Side-chain replacements in a minibinder against a DUF4240 domain-containing protein

The binder covers a mostly helical surface of a DUF4240 domain-containing protein from Clostridiaceae, where acidic and basic side chains lie among exposed aromatic and aliphatic ones. All structures and binding outcomes described here are computed, not measured in the laboratory.

Target sequence: MNKDAFWNLIDEVNTKVDRNDQEAVLLATKEKLMELPPSEIAQWDQIKETYRYLANRNHLWAACAATLSHSSTDGFIDFRYWLISQGKEIYLNAIHNPDSLANYDIPKGSANFERYGWIASEAYEAKTGRDLFREKKEYPLEEQVERSIREELHLTPDIPSDWEYSQLPEIVPKLYRKYNSEELESSGMELQQ

Starting binder, 63 residues: MKRELFKRIREIFEEEGGSFNDLMDILIDKFPDDDLRLVYRIAMRLFDSDNGEDFDIEDFLDD

The predicted pose of the binder on its target:
């Protein structure tokens, strides 16, 4: 399992089902994962977690806060699972420019997908009758796989961790206007384009 | 309860270095009878919160 096979699975699912239909995404993803050997299901899950923790960026958290109107640690975990489920293009564009998420059809309040975090465990158990988390150490990712992911992302310096909600119109202006215009109007602030 | 599990995992996290996957390998061995979904969520929150003290255990427990 490598980063390309990882994304090919996700992007193929999104050609077959509506990415906004999370039940359909879960069913199709589970079917695809169950076609893999148990070792590759475990490695797919580890690549998923690699992309999730590398997306732990203050700028992306600001995008999460603007898109969901909240910024809890759990909310940001589930937002990053959602982001991965959207496929390679959307994920990479958001990593590079979190405000780019304004360009996509994201229903208000929908950018969270906790169950996506468990789908490999569900597929692994369905296929083997065993617990993925107890067996994943038998199938470690090679260091070159994680290195290839880091090279793909080309992470640049992040914004400070102490950003405030009042700064969202400056940090993620398109997302803020898209999801928070009503609050901005009631506060008496004027948006500039 | 969840509080005691959180405290035990936090102690291990503070003493151990390495990747998230390395932490999970340790936690799986140390908590064989615990709810691994809960252990995993706690570990994710602790690993992600290295930039600050934004983790709210009371909000987590209300879920």
């Amino acid at each position: 399992m490598n980063k390309d096979a990882f994304w090919n699975l996700i992007d193929e699912v999104n050609t077959k089902v509506d990415r906004n239909d999370q039940e359909a995404v879960l069913l199709a993803t589970k079917e695809k994962l169950m076609e893999l050997p148990p070792s590759e299901i475990a490695q797919w899950d580890q690549i998923k977690e690699t992309y999730r923790y590398l997306a732990n960026r203050n700028h992306l958290w600001a995008a999460c806060a603007a898109t969901l109107s909240h910024s809890s640690t759990d909310g940001f975990i589930d937002f990053r699972y959602w982001l991965i489920s959207q496929g390679k293009e959307i994920y990479l564009n958001a990593i590079h420019n979190p405000d780019s998420l304004a360009n996509y059809d994201i229903p208000k309040g929908s950018a969270n997908f906790e169950r996506y975090g468990w789908i490999a465990s569900e597929a692994y158990e369905a296929k083997t009758g065993r617990d993925l988390f107890r067996e994943k150490k038998e199938y470690p990712l090679e260091e070159q796989v994680e290195r290839s992911i880091r090279e793909e992302l080309h992470l640049t310096p992040d914004i400070p961790s102490d950003w405030e909600y009042s700064q969202l119109p400056e940090i993620v202006p398109k997302l803020y206007r898209k999801y928070n215009s009503e609050e901005l109007e009631s506060s008496g602030m004027e948006l500039q384009q | 309860m969840k509080r005691e599990l959180f405290k035990r995992i936090r102690e291990i996290f503070e003493e151990e270095g390495g990747s998230f996957n390395d932490l999970m390998d340790i936690l799986i061995d140390k908590f064989p009878d615990d709810d691994l979904r809960l252990v995993y969520r706690i570990a994710m929150r602790l690993f992600d919160s290295d930039n600050g003290e934004d983790f709210d255990i009371e909000d987590f427990l209300d879920d």

The starting binder engages mainly through helix 3. Its Leu36, Arg37 and Tyr40 rest on a patch formed by target Trp118, Phe133 and Arg134, while its Met44 lies against target Arg52 and Ile77. Binder Arg41 and Arg45 meet target aspartates, and binder Asp48 meets target arginines. Each variant is built on, and compared with, the best design so far, called the baseline.

For the binder carrying D48S, predicted association with the target is disfavored relative to the baseline. Asp48, in helix 3, forms salt bridges with target Arg52 and Arg80 and a backbone hydrogen bond to target Asn56. With serine, the binder cannot be placed reliably, probably because a short, neutral side chain cannot balance the arginines' charge.

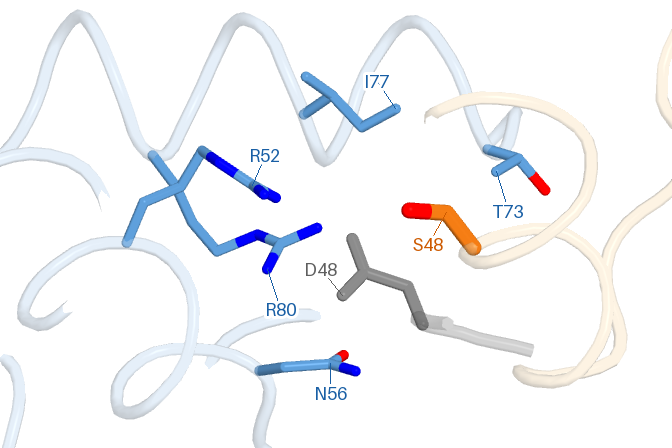
D48S near target Arg52, Asn56 and Arg80, with the old side chain gray, the new one orange and target residues blue. Here and below, any dashes link polar atoms that lie close in one sampled model; a bond that most other predictions lack is treated as absent in the text.

The thing to know about P32N, Y40F and D48P together is that they are predicted to weaken the interaction. In the baseline, the backbone of loop residue Pro32 hydrogen-bonds to target Arg134, and Tyr40 hydrogen-bonds to target Glu49. The variant yields no dependable complex. Loss of the tyrosine hydroxyl, loss of the aspartate charge and a proline in helix 3 could each contribute.

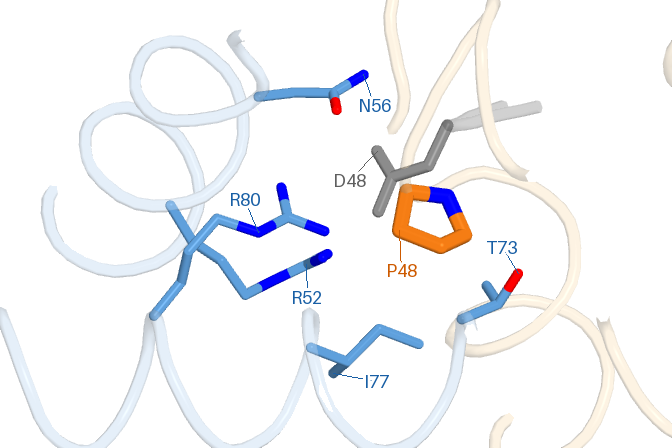
D48P with target Arg52, Asn56 and Arg80.

Consider F31Y, L36I and F60W. Relative to the baseline, predicted affinity is neither raised nor lowered. Binder loop position 31 loses a glancing contact with target Arg134, and Ile36 keeps target Phe133 but no longer packs against Arg134. Position 60, in helix 4, only grazes target Asp74 with either ring. These conservative replacements appear tolerated as a group, but are not kept.

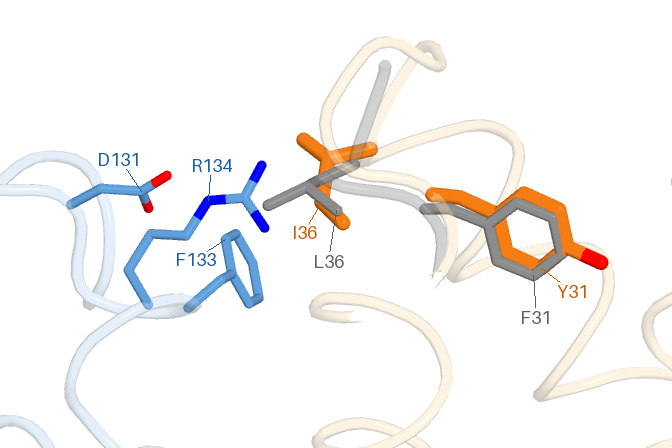
L36I and F31Y beside target Asp131, Phe133 and Arg134.

The predicted affinity class for N21G is unaltered. Asn21, in helix 2, only brushes target Gln46, and glycine makes no lasting contact, so there seems little to lose here. Elsewhere, binder Arg41 gains a salt bridge with target Glu114, while binder Asp29 loses its bridge with target Lys137. The baseline keeps asparagine.

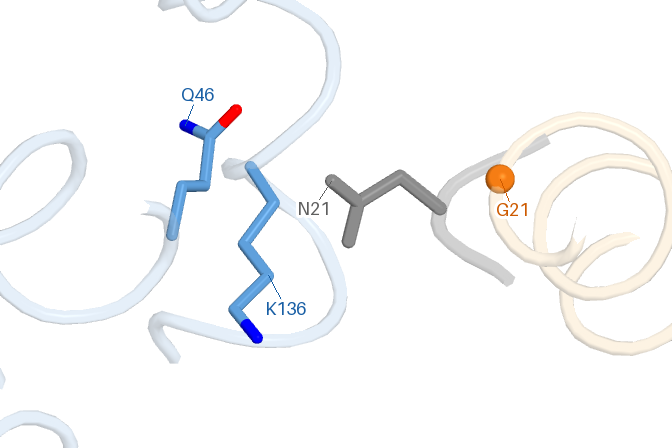
N21G with target Gln46 and Lys136.

The status of D59K is that predicted affinity is retained from the baseline. Asp59, in helix 4, skims target Ser72. The lysine finds no steady partner, and binder Asp63 settles against Ser72. The charge reversal is probably tolerated because the position is peripheral, and it is not carried forward.

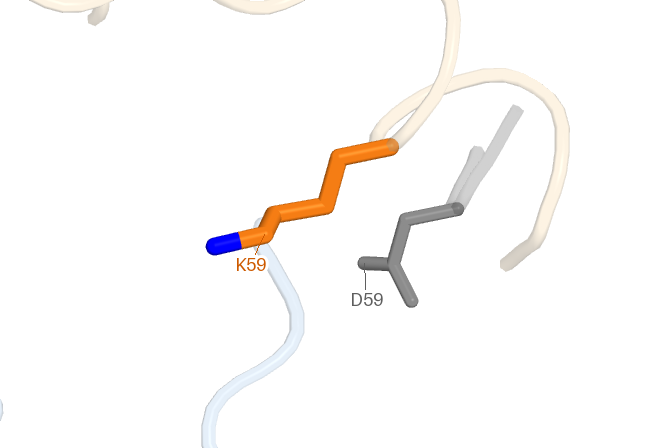
D59K, with the old binder superimposed on the new pose and no target residue near enough to draw.

Computationally, the binder carrying Y40F, D48Y and F55M binds unfavorably compared with the baseline. No trustworthy binding arrangement emerges. Loop residue Phe55 has no stable target contact to give up, whereas the other replacements remove the hydroxyl facing target Glu49 and the charge facing target Arg52 and Arg80. Those polar losses are the likelier causes, though this variant does not separate them.

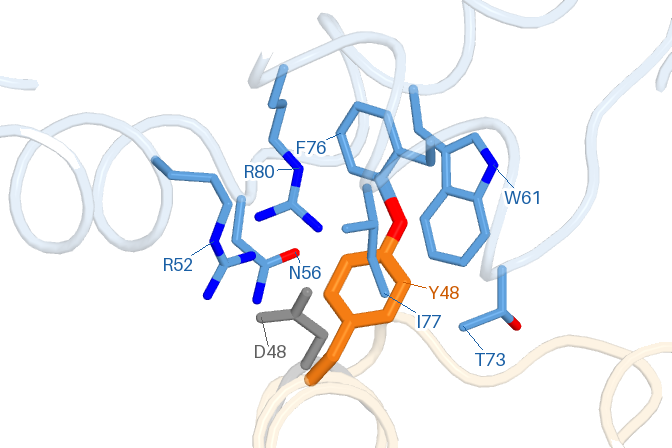
D48Y among target Arg52, Asn56, Trp61 and Arg80.

For the binder carrying D29Y, modelled association is disfavored relative to the baseline. Asp29, in helix 2, forms a salt bridge with target Lys137, and the variant has no well-defined position on the target. Tyrosine removes the charge and adds bulk. Since N21G loses the same bridge without penalty, the missing bridge is unlikely to be the whole explanation.

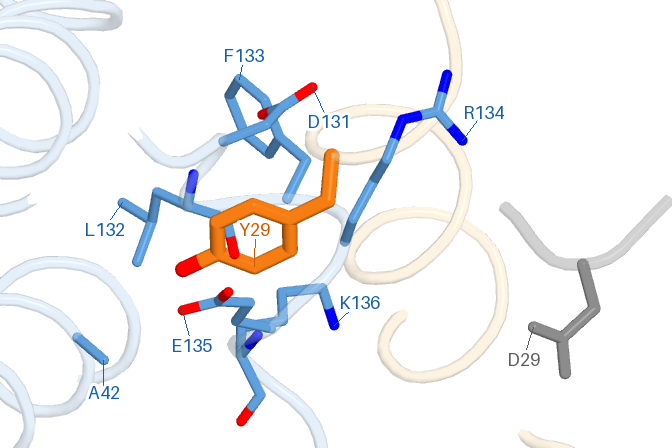
D29Y laid onto the earlier design's pose, near target Phe133, Arg134 and Lys136.

The thing to know about L36M is that it is predicted to strengthen the interaction. Like leucine, methionine at this helix 3 position lies against target Phe133 and Arg134. Around it, binder Ile28, Phe31 and Asp34 gain backbone hydrogen bonds to Arg134, although Ile28 leaves Phe133 and the Asp29 bridge to target Lys137 lapses. The flexible, unbranched side chain may let the target arginine settle against the binder's backbone. L36M joins the baseline.

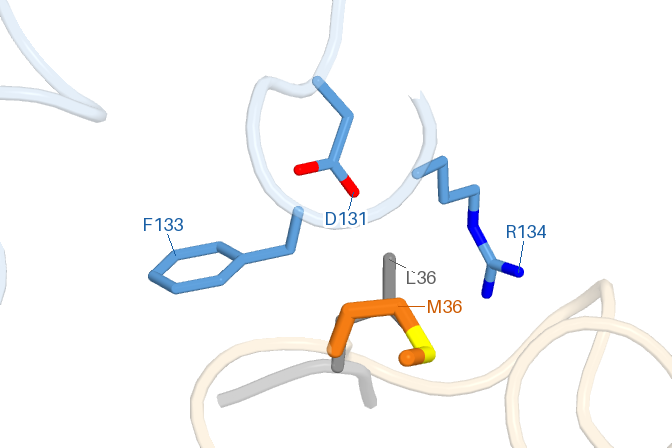
L36M beside target Asp131, Phe133 and Arg134.

Consider N51F. Relative to the baseline, computed affinity is lowered. Neither asparagine nor phenylalanine at this binder loop position holds a contact with the target, so the contacts do not explain the result.

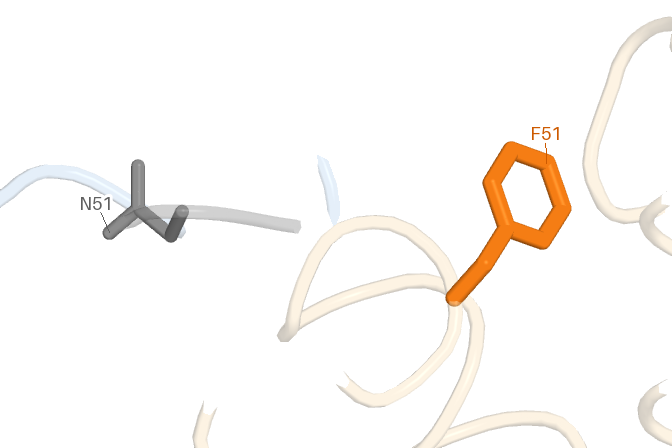
N51F, with the old binder overlaid on the new pose and no target residue within drawing range.

For E53L, predicted affinity is classed as unaltered. This binder loop position has no persistent target partner with either side chain, which may be why exchanging a charge for a hydrophobic group makes little difference. Glutamate stays in the baseline.

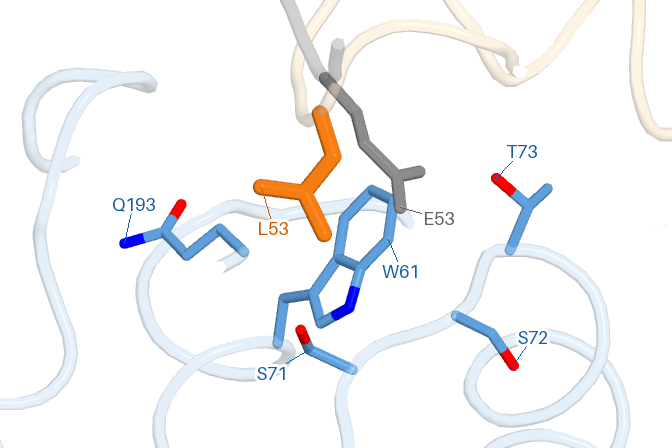
E53L with target Trp61, Ser72 and Thr73.

With D48P, predicted affinity is diminished versus the baseline. The salt bridges to target Arg52 and Arg80 disappear, leaving only a faint contact with target Asn56. Proline also lacks the amide hydrogen used in helical bonding, but the setback with serine suggests that losing the negative charge is itself costly.

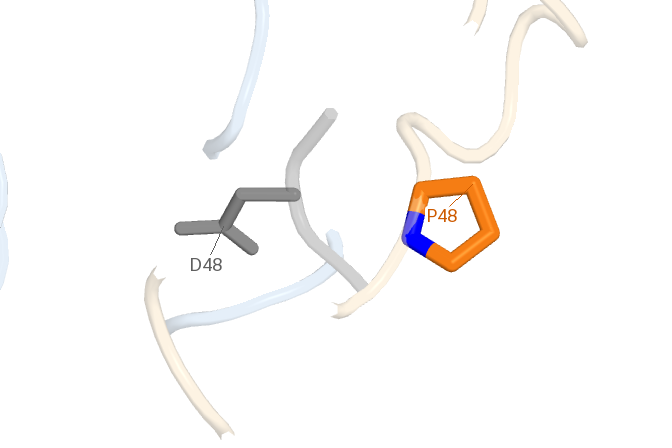
D48P, with the old binder aligned to the new pose and no target residue close enough to show.

Computationally, the binder carrying P32Q, D48Q and N51L binds far less favorably than the baseline. It cannot be positioned on the target with confidence. Glutamine at 48 can form hydrogen bonds but cannot replace the salt bridges to target Arg52 and Arg80. The variant also removes a proline that may shape the loop at target Arg134, and it makes binder position 51 hydrophobic again. The large loss cannot be assigned to any single replacement.

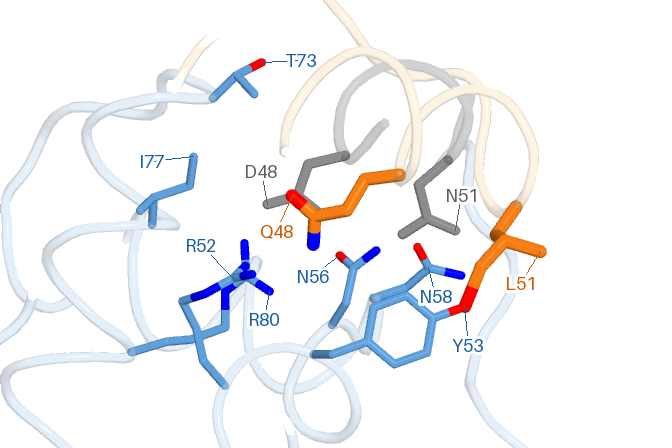
D48Q and N51L with target Arg52, Tyr53, Asn56 and Arg80.

For the binder carrying Y40F alone, predicted association is disfavored relative to the baseline. Phenylalanine preserves the ring's packing against target Glu49, Trp118 and Phe133, but cannot hydrogen-bond to Glu49. Elsewhere, binder Arg41 loses contact with target Trp118, and binder Asp29 regains its bridge to target Lys137. Because the side chains differ only by a hydroxyl, this site appears to reward a polar tip on the ring.

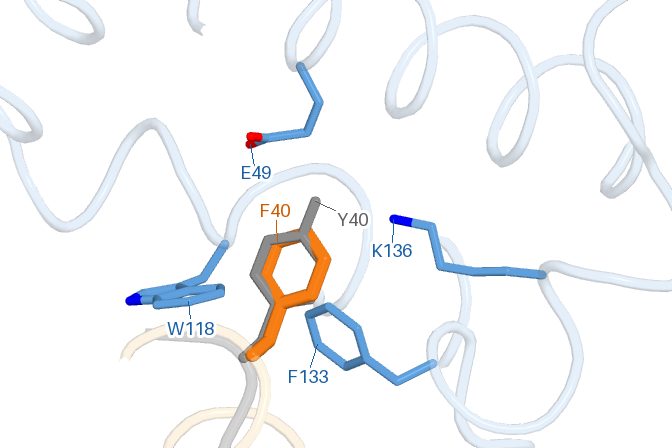
Y40F among target Glu49, Trp118, Phe133 and Lys136.

The thing to know about M1G, I28V and S49F together is that they strengthen the modelled interaction. Ser49, in the loop after helix 3, scarcely reaches target Thr73, whereas Phe49 nestles against target Trp61, Thr73, Phe76 and Ile77. Val28, in helix 2, keeps the backbone hydrogen bond to target Arg134 and adds packing against Arg134 and Lys137. Binder position 1 makes no steady contact in either form.

Binder Phe20 also gains contact with target Glu49 and Tyr53, and binder Asn21 hydrogen-bonds to the backbone of target Gln46. In exchange, binder Met36 leaves target Phe133, and binder Arg41 loses its bridges to target Asp74 and Asp78. Covering a largely hydrophobic patch with Phe49 is a plausible source of the gain, but its share is not isolated. All three replacements enter the baseline.

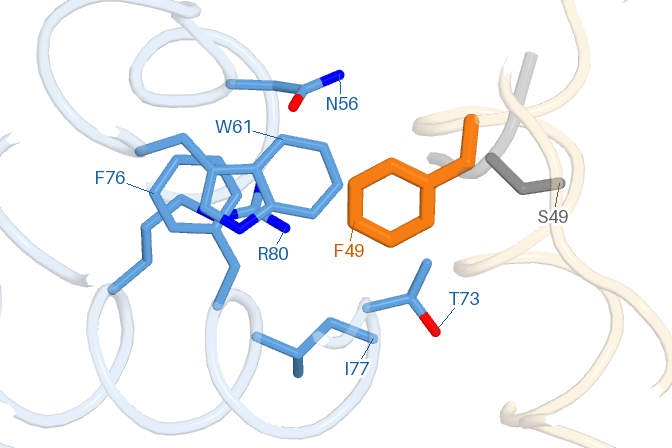
S49F with target Trp61, Thr73, Phe76 and Ile77.

Consider P32K, Y40W and R45L. Relative to the baseline, predicted affinity is sharply lowered. Lys32 retains the backbone bond to target Arg134. Trp40 lies against target Phe133 and Lys136, but lacks tyrosine's hydrogen bonds to target Glu49 and Lys136 and its packing with Glu49 and Trp118. Leu45 touches target Thr73 and Ile77 but forfeits the salt bridge to target Asp74. Binder Met36 and Arg41 recover some contacts, while Phe20 and Asn21 lose their recent gains. Trading matched polar groups for hydrophobic bulk may be responsible, though the effects are entangled.

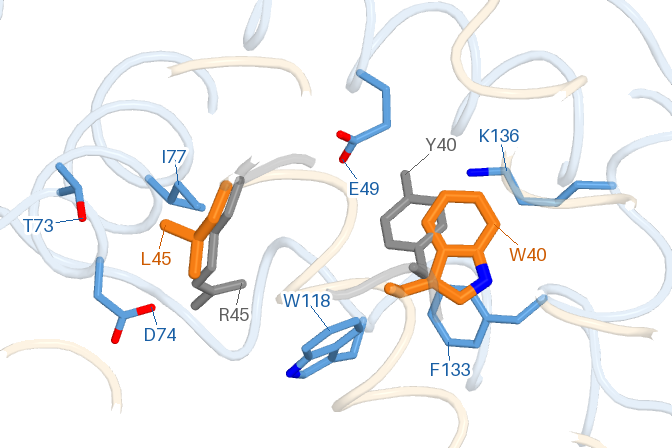
Y40W and R45L with target Glu49, Asp74, Trp118, Phe133 and Lys136.

The predicted affinity class for F20R is compromised. Phe20, in helix 2, rests on target Glu49 and Tyr53. Arginine keeps only Tyr53 and forms no salt bridge with the glutamate. Neighboring binder Asn21 loses its hold on target Gln46 and Thr50, although binder Met36 regains target Phe133 and binder Arg41 its aspartate bridges. An aromatic ring probably seats this part of helix 2 better than a flexible, charged chain.

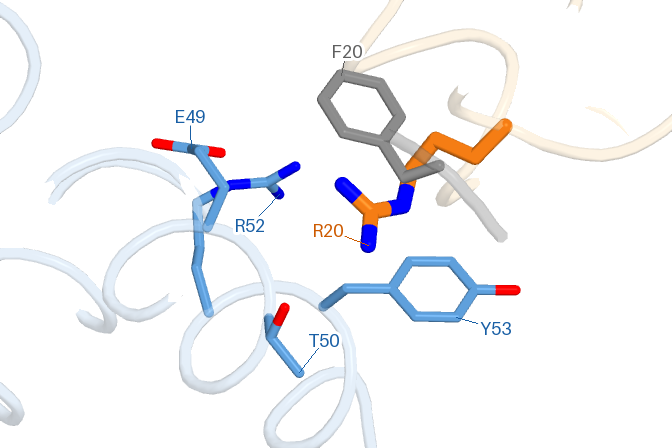
F20R beside target Glu49, Thr50, Arg52 and Tyr53.

With F55E, predicted affinity is improved over the baseline, and the replacement is kept. Loop residue Phe55 has no steady target contact, and glutamate only grazes target Thr73. Farther away, binder Val28 and Met36 gain packing against target Phe133, and binder Arg37 bridges to target Glu122. Meanwhile, Val28 leaves target Lys137, Arg45 leaves target Ile77, and Tyr40 loses its hydrogen bond to target Glu49. A polar residue may suit the loop and shift how the binder sits, but its own contacts do not explain the gain.

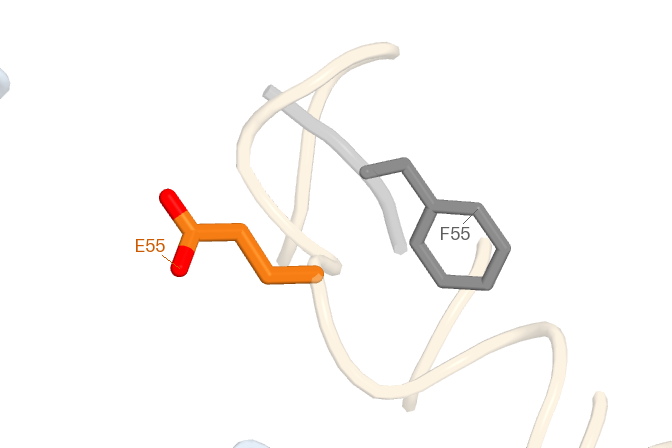
F55E, with the old binder placed on the new pose and no target residue near enough to appear.

The best design overall carries M1G, I28V, L36M, S49F and F55E. It is predicted to bind far better than the starting binder, and its interface is modelled with confidence.

Final binder: GKRELFKRIREIFEEEGGSFNDLMDILVDKFPDDDMRLVYRIAMRLFDFDNGEDEDIEDFLDD

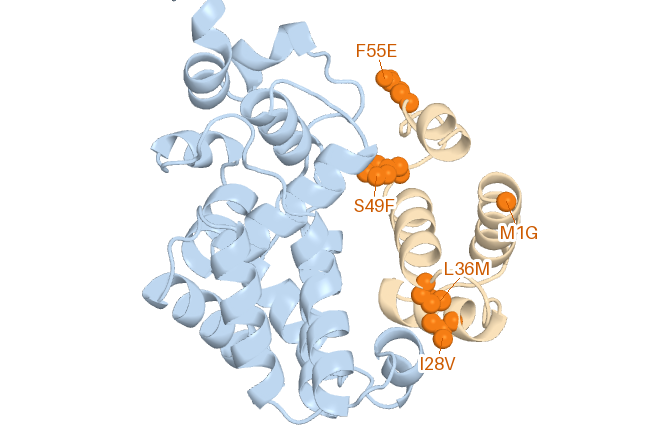
The whole final complex, with the target pale blue, the binder pale orange and side chains that differ from the start as orange spheres.

Against this target, the predictions favor a helix 3 that matches the charges beneath it. Binder Asp48 faces target Arg52 and Arg80, while binder Arg37, Arg41 and Arg45, none varied alone, meet the acidic target residues Glu122, Asp74 and Asp78. Binder position 40 favors tyrosine, with its ring on target Trp118 and Phe133 and its hydroxyl available to target Glu49 or Lys136. Methionine is preferred at 36, with the nearby binder backbone free to hydrogen-bond to target Arg134.

The favored design also supplies hydrophobic packing, with Phe20 against target Glu49, Val28 against target Phe133, Met44 over target Ile77 and Tyr81, and Phe49 on the patch around target Trp61 and Phe76. In the binder's loop, glutamate is preferred to phenylalanine at 55. The predictions argue against removing the charge at binder position 48 or the hydroxyl at 40, and against arginine at 20, tyrosine at 29 or phenylalanine at 51.